# Nanobody design against a DUF4440 domain-containing protein from Granulicella

Target sequence, possibly one domain of the protein: MLSAADKREIVAVVHGFEDAWAKRDMDAFRAMLTEDCDWVNIVGMHWHGREEVTEMHRVLLEGRYKGVNVHTLSHEESEIAPGVALVVQKSQLDDFTTPDGHLVKGLQNMGIMVLVKRDGKWLIRASENSSIDPRASMKPPAQ

Starting nanobody: QVQLVESGGGLVQPGRSLRLSCAASGYSFRLLWFAWYRQAPGKQRELVASIDDKSGTNYADSVKGRFTISRDNGKNTVYLQMNSLKPEDTAVYYCNVIVGDYWGQGTQVTVSS

Co-folded model of the target and the binder:
């Protein structure tokens, strides 16, 4: 079971991610990750390790998500083993315009993070994100 | 920051071949996924081919068997080999980094009938 202090620290990691995103603070984001972090993004790319995860978030924030912030709508946290926590979270992006001029409104995601406690600090060991698609019948982009 | 520069476009007769190149800079090339898009005058931009970081590929039906996308991680370059060109392949061709939505300026391909 998570202590109240552990719960507060895990919640602080969740909001620290939002803050790092908003500030474009890749050093702060990098510091939240374990060295061996695994990250699976919304289109199925798998990034291995803290350096790849950080660099690919920088690519996104300088490109597709330039000027776009992420907001946590809900989070649930639980301990699944001693010093290992699971976070399930719902998030929403600001509206943004794609480079070809299309407005994307209120994109929402569900995600899972696995956190581990190392030297008294909770760090992100793994993350996966999935889109919430309100129109499951929509045609995917040409691929 | 990622920068993309396309080259290799031109005017060719139907049935001929061209090879387009997309030079990428400013980031770790091997992690990126790439696509070629094309846009003919008065038409929407359409996906032509894509390549992931493991060299897995996908093609539009209209180009399958004629076009080949490839990558050279040592040269930070993505290629589009275009064989058996048809007048309907006439378009500006754009290189794209899929997840980051980075685009090049485009290169014109004109297939004269």

The site on this Granulicella protein combines a helix (Glu52, Glu55, Met56, Val59, Leu60), a strand (Gly44, Met45) and loops (Gly63, Arg64, Pro99). It offers nonpolar surface alongside charges of both signs. The nanobody's CDR1 loop meets the helix and strand, while CDR3 also reaches the target loops. Residues are numbered sequentially along each chain, without an antibody numbering scheme.

All structures and outcomes here are model predictions, not experimental findings. Each mutant carries replacements in the nanobody and is compared with the parent sequence, the best design up to that point.

1. Tyr102→Asp, in CDR3, is computed to be unfavorable. The tyrosine rests against target Val59 and Gly63 and hydrogen-bonds to their backbone, whereas aspartate makes no lasting contact. A short, charged side chain probably cannot span the same distance or cover the valine. Tyr102 stays.

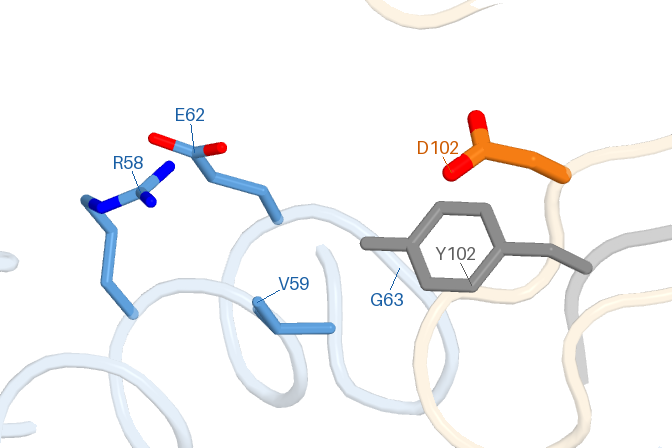
Tyr102→Asp near target Val59 and Gly63, with the old side chain gray, the new one orange and target residues blue. These views use one predicted model apiece and draw its polar contacts as dashes; only those that persist from model to model count as bonds in the text.

2. With Ser28→Met in CDR1 and Ile98→Trp and Val99→Phe in CDR3, predicted affinity increases. Positions 28 and 98 previously had no stable partner; now Met28 lies against target Glu52 and Trp98 against target Val43. Phe99 keeps the valine's contacts with target Met45 and Leu60 and adds Ile42, Val43 and Arg64. Larger side chains plausibly bury more nonpolar surface, although the credit cannot be divided among them. All three enter the parent sequence.

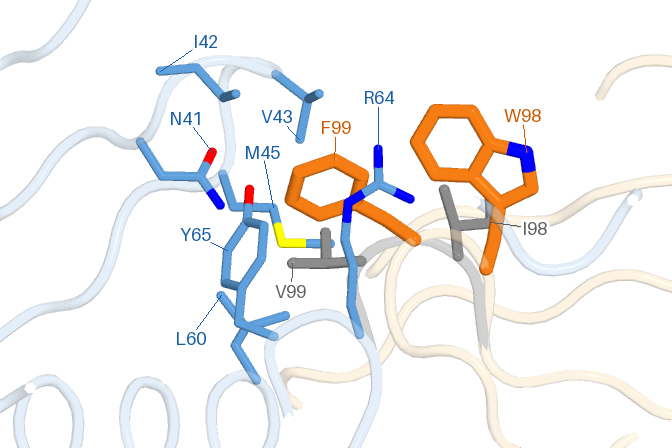
Val99→Phe and Ile98→Trp with target Ile42, Val43, Met45, Leu60 and Arg64.

3. Leu32→Tyr, in CDR1, lowers predicted affinity. Either residue touches target Met56, so the differences lie elsewhere: binder Phe99 trades target Ile42 and Arg64 for Trp47, and binder Met28 gains target Met56. The larger ring may shift how the loops sit in this background. The parent sequence is unchanged.

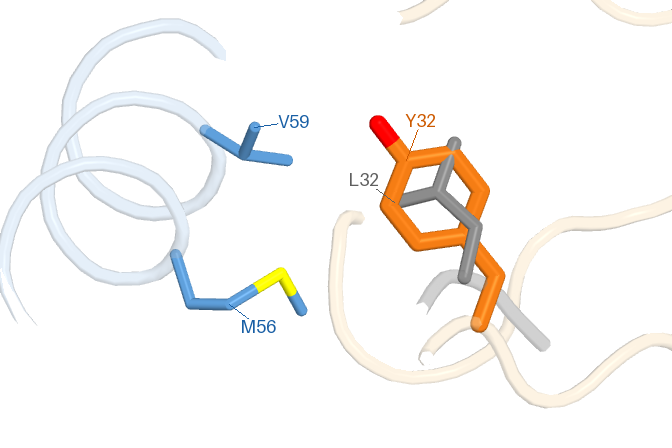
Leu32→Tyr beside target Met56 and Val59.

4. The CDR1 mutant Tyr27→Trp, Leu31→Tyr, Trp33→Thr is much less likely to bind, by the model. In the parent sequence, Tyr27 only grazes the helix, Leu31 contacts target Glu52 and Met56, and Trp33 covers target Gly44 and Met45. The mutant cannot be placed reliably and is dropped. Crowding at 31 and loss of the broad ring at 33 are possible causes, neither tested alone.

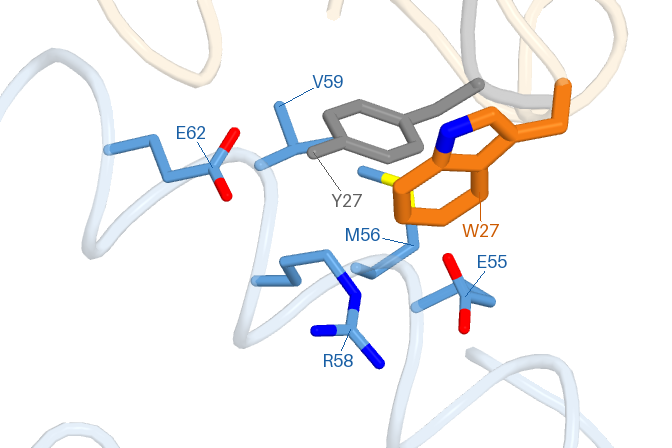
Tyr27→Trp near target Glu55, Arg58 and Val59, with the mutant overlaid on the parent's pose.

5. After Tyr27→Phe and Tyr102→Ser, the modelled interface deteriorates sharply. Phe27 settles against target Val59, but Ser102 retains none of the tyrosine's contacts. Binder Trp33 also loses target Gly44, and binder Phe99 exchanges target Ile42 and Arg64 for Trp47. Together with mutant 1, this suggests that shortening residue 102 is costly. Neither replacement is kept.

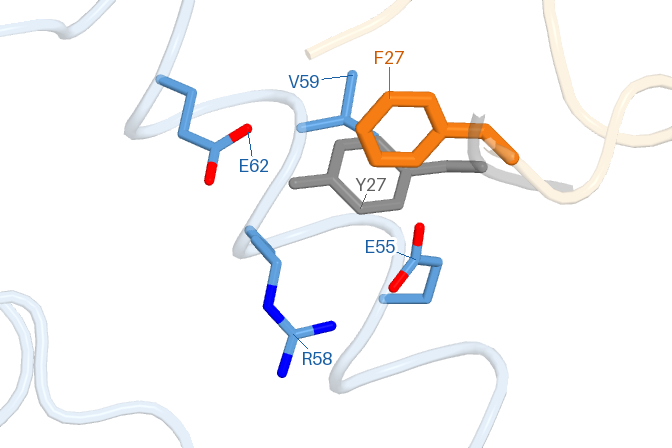
Tyr27→Phe with target Glu55, Arg58, Val59 and Glu62.

6. Tyr27→Trp with Met28→Asn leaves predicted affinity about the same. Tryptophan, like tyrosine, only skims the helix. Asn28 gives up the methionine's contact with target Glu52 and brushes Glu55 instead. These positions appear to tolerate some variation, and the parent sequence stands.

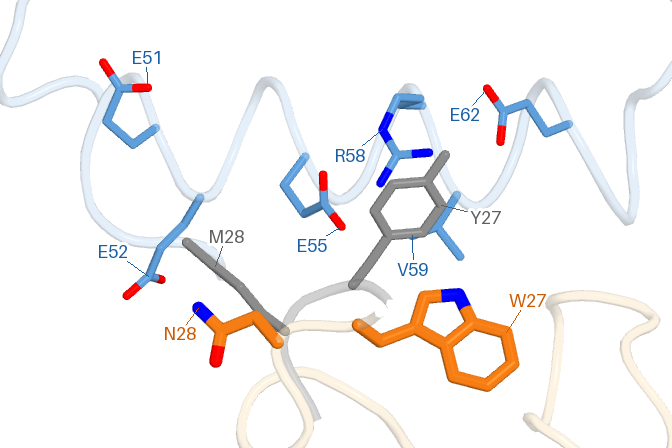
Tyr27→Trp and Met28→Asn near target Glu52, Glu55 and Val59.

7. Predicted affinity is lower for Tyr27→Leu with Phe99→Tyr. Leu27 makes only a glancing contact with target Val59. Tyr99 keeps the phenylalanine's partners and adds a hydrogen bond to target Tyr65, so the contacts do not explain the loss. Stripping water from a hydroxyl can cost more than a hydrogen bond repays, but either replacement could be responsible. Both are discarded.

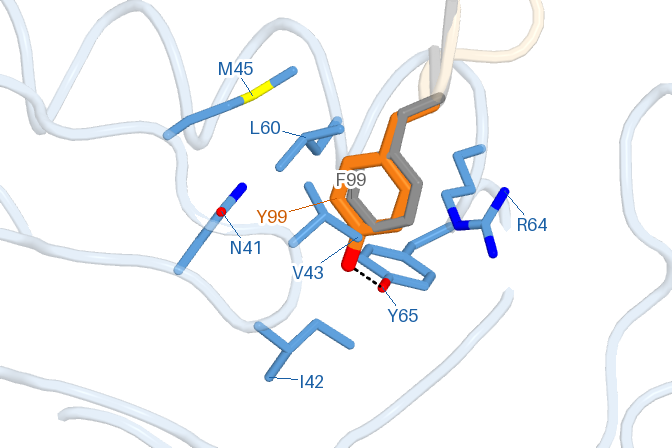
Phe99→Tyr among target Ile42, Val43, Met45, Leu60, Arg64 and Tyr65.

8. Combining Leu31→Tyr, Leu32→Val and Tyr102→Phe is computed to be strongly unfavorable. Both parent leucines touch target Met56, and Tyr102 hydrogen-bonds to the target backbone, for which phenylalanine lacks the hydroxyl. No dependable binding geometry emerges, as with mutant 4, which also carries Tyr31. That casts suspicion on a bulky ring at 31 without isolating it. The parent sequence is retained.

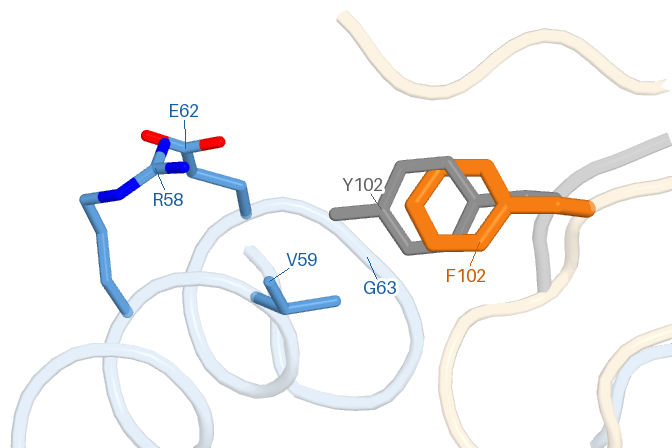
Tyr102→Phe beside target Arg58, Val59, Glu62 and Gly63.

9. With Tyr27→Asn alone, the modelled interface improves. Tyrosine lightly touches target Glu55, Arg58 and Val59, while asparagine brushes only Glu55. Next door, binder Met28 shifts from target Glu52 to Met56. Removing an underused ring may let the loop settle with the two nonpolar methionines together, though the evidence is indirect. Asn27 is carried forward.

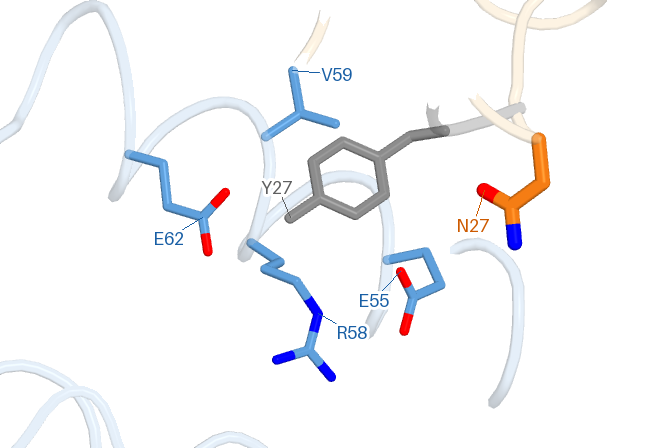
Tyr27→Asn with target Glu55, Arg58, Val59 and Glu62.

10. Predicted affinity decreases steeply with Arg30→Ile, Leu31→Phe and Phe99→Gly. These replacements remove the charge that pairs with target Glu52, enlarge a residue lying on the helix, and delete the ring that spans target Ile42, Val43, Met45, Leu60 and Arg64. Any of these could matter, and the mutant's position on the target is too uncertain to say more. It is set aside.

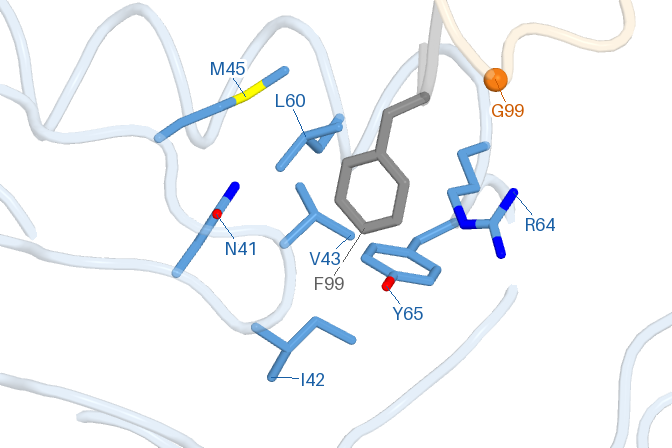
Phe99→Gly near target Ile42, Val43, Met45 and Leu60, with the mutant superimposed on the parent's pose.

11. Met28→His in CDR1 and Gly100→Glu in CDR3 give much lower predicted affinity. Yet contacts are gained: His28 adds a hydrogen bond to target Glu55 and reaches Val59, while Glu100 meets target Val59 and Leu60 and preserves the backbone hydrogen bond to Arg64. Binder Asp101, however, stops packing against that arginine. A carboxylate beside nonpolar residues and another acid is a plausible penalty, although histidine may contribute. Neither is adopted.

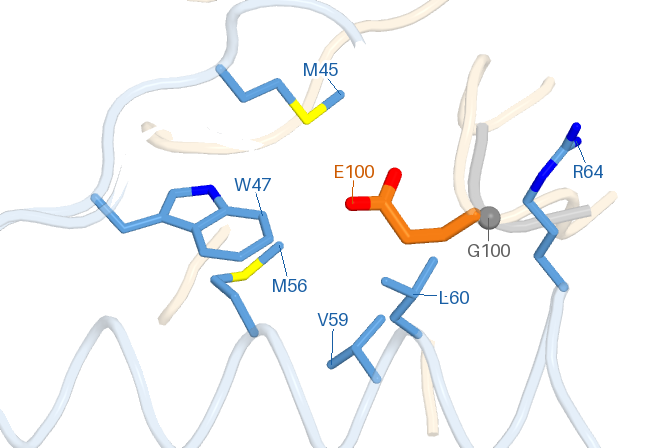
Gly100→Glu with target Met56, Val59, Leu60 and Arg64.

12. Leu32→Tyr together with Gly100→Ile is computed to be favorable. Tyr32 maintains the contact with target Met56. Ile100 keeps the backbone hydrogen bond to target Arg64 and lays a hydrocarbon side chain against Val59 and Leu60, the same nonpolar pair that glutamate reached. Because Tyr32 alone was unfavorable in an earlier background, isoleucine is the likelier source of the gain, but it is not tested separately. Both join the parent sequence.

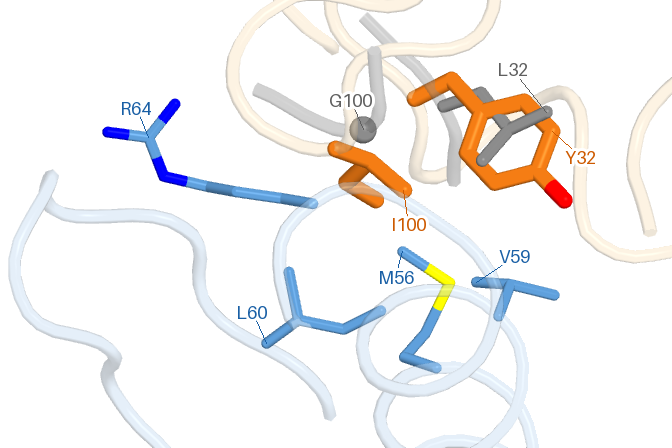
Gly100→Ile and Leu32→Tyr with target Met56, Val59, Leu60 and Arg64.

13. Phe99→Asp with Ile100→Gly makes the nanobody far less likely to bind, by the model. Asp99 touches target Met45 and Met56 and takes over the backbone hydrogen bond to Arg64, but the ring's contacts with Ile42, Val43 and Leu60 vanish. Gly100 hardly reaches the target, and contacts also change at binder Gln1, Met28, Trp33 and Trp98. Losing two hydrophobic side chains while adding a charge appears to reseat the nanobody. The mutant is rejected.

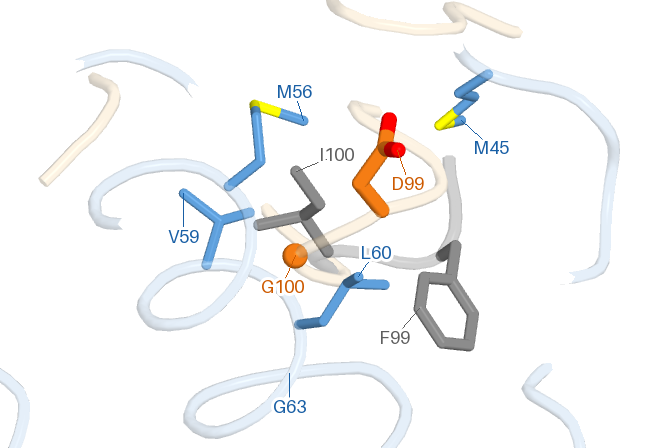
Phe99→Asp and Ile100→Gly near target Met45, Met56, Val59 and Leu60, with the parent overlaid on the mutant's pose.

14. For Asp101→Leu, in CDR3, predicted affinity decreases. Leucine still touches target Arg64 and Pro99 and adds target Thr98 and Asp100. However, the salt bridge to Arg64 disappears, as does the hydrogen bond from binder Tyr102 to target Gly63. The extra packing apparently fails to repay these polar interactions, so Asp101 remains.

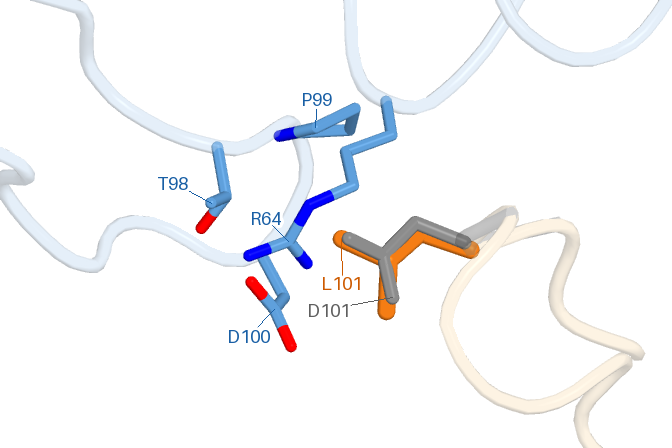
Asp101→Leu with target Arg64, Thr98, Pro99 and Asp100.

15. With Asp101→His, the modelled interface deteriorates. Histidine preserves packing against target Arg64 and Pro99 but forms no salt bridge, and it is not kept. Two different single replacements thus point to the value of a negative charge here.

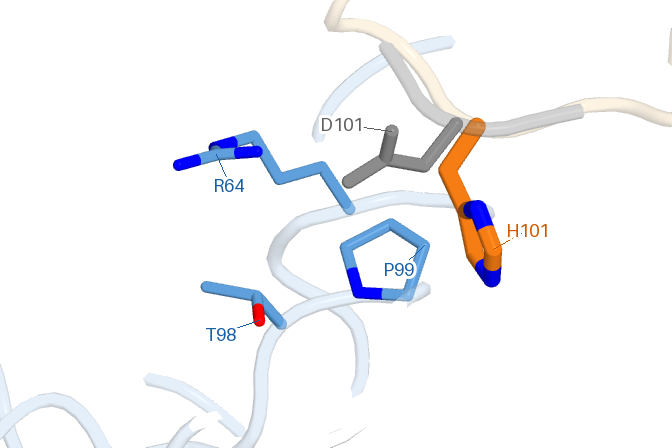
Asp101→His beside target Arg64, Thr98 and Pro99.

The best design overall is mutant 12, which carries Tyr27→Asn, Ser28→Met, Leu32→Tyr, Ile98→Trp, Val99→Phe and Gly100→Ile. Its predicted affinity is far higher than that of the starting nanobody, and its interface is modelled with confidence.

Final sequence: QVQLVESGGGLVQPGRSLRLSCAASGNMFRLYWFAWYRQAPGKQRELVASIDDKSGTNYADSVKGRFTISRDNGKNTVYLQMNSLKPEDTAVYYCNVWFIDYWGQGTQVTVSS

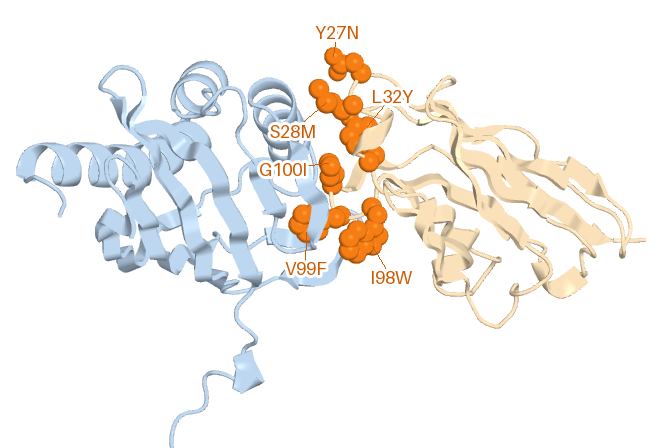
The final complex, with the target pale blue, the nanobody pale orange and side chains that differ from the start as orange spheres.

Against this target, the predictions favor a hydrophobic stretch in CDR3: Trp98 on target Val43, Phe99 across target Ile42, Val43, Met45 and Leu60, and Ile100 on target Val59 and Leu60. Specific polar partners follow, with Asp101 pairing with target Arg64 and Tyr102 bonding to the target backbone. In CDR1, the favored design has a small polar Asn27, gathers Met28, Leu31 and Tyr32 around target Met56, pairs Arg30 with target Glu52, and lays Trp33 over the strand.

The predictions disfavor shortening binder residue 102 or removing the charge at 101. Less certainly, since the evidence comes from combined replacements, they also disfavor acids at 99 or 100, glycine or tyrosine at 99, and aromatic rings at 31. An added contact is expected to help only when its chemistry suits the surface it meets.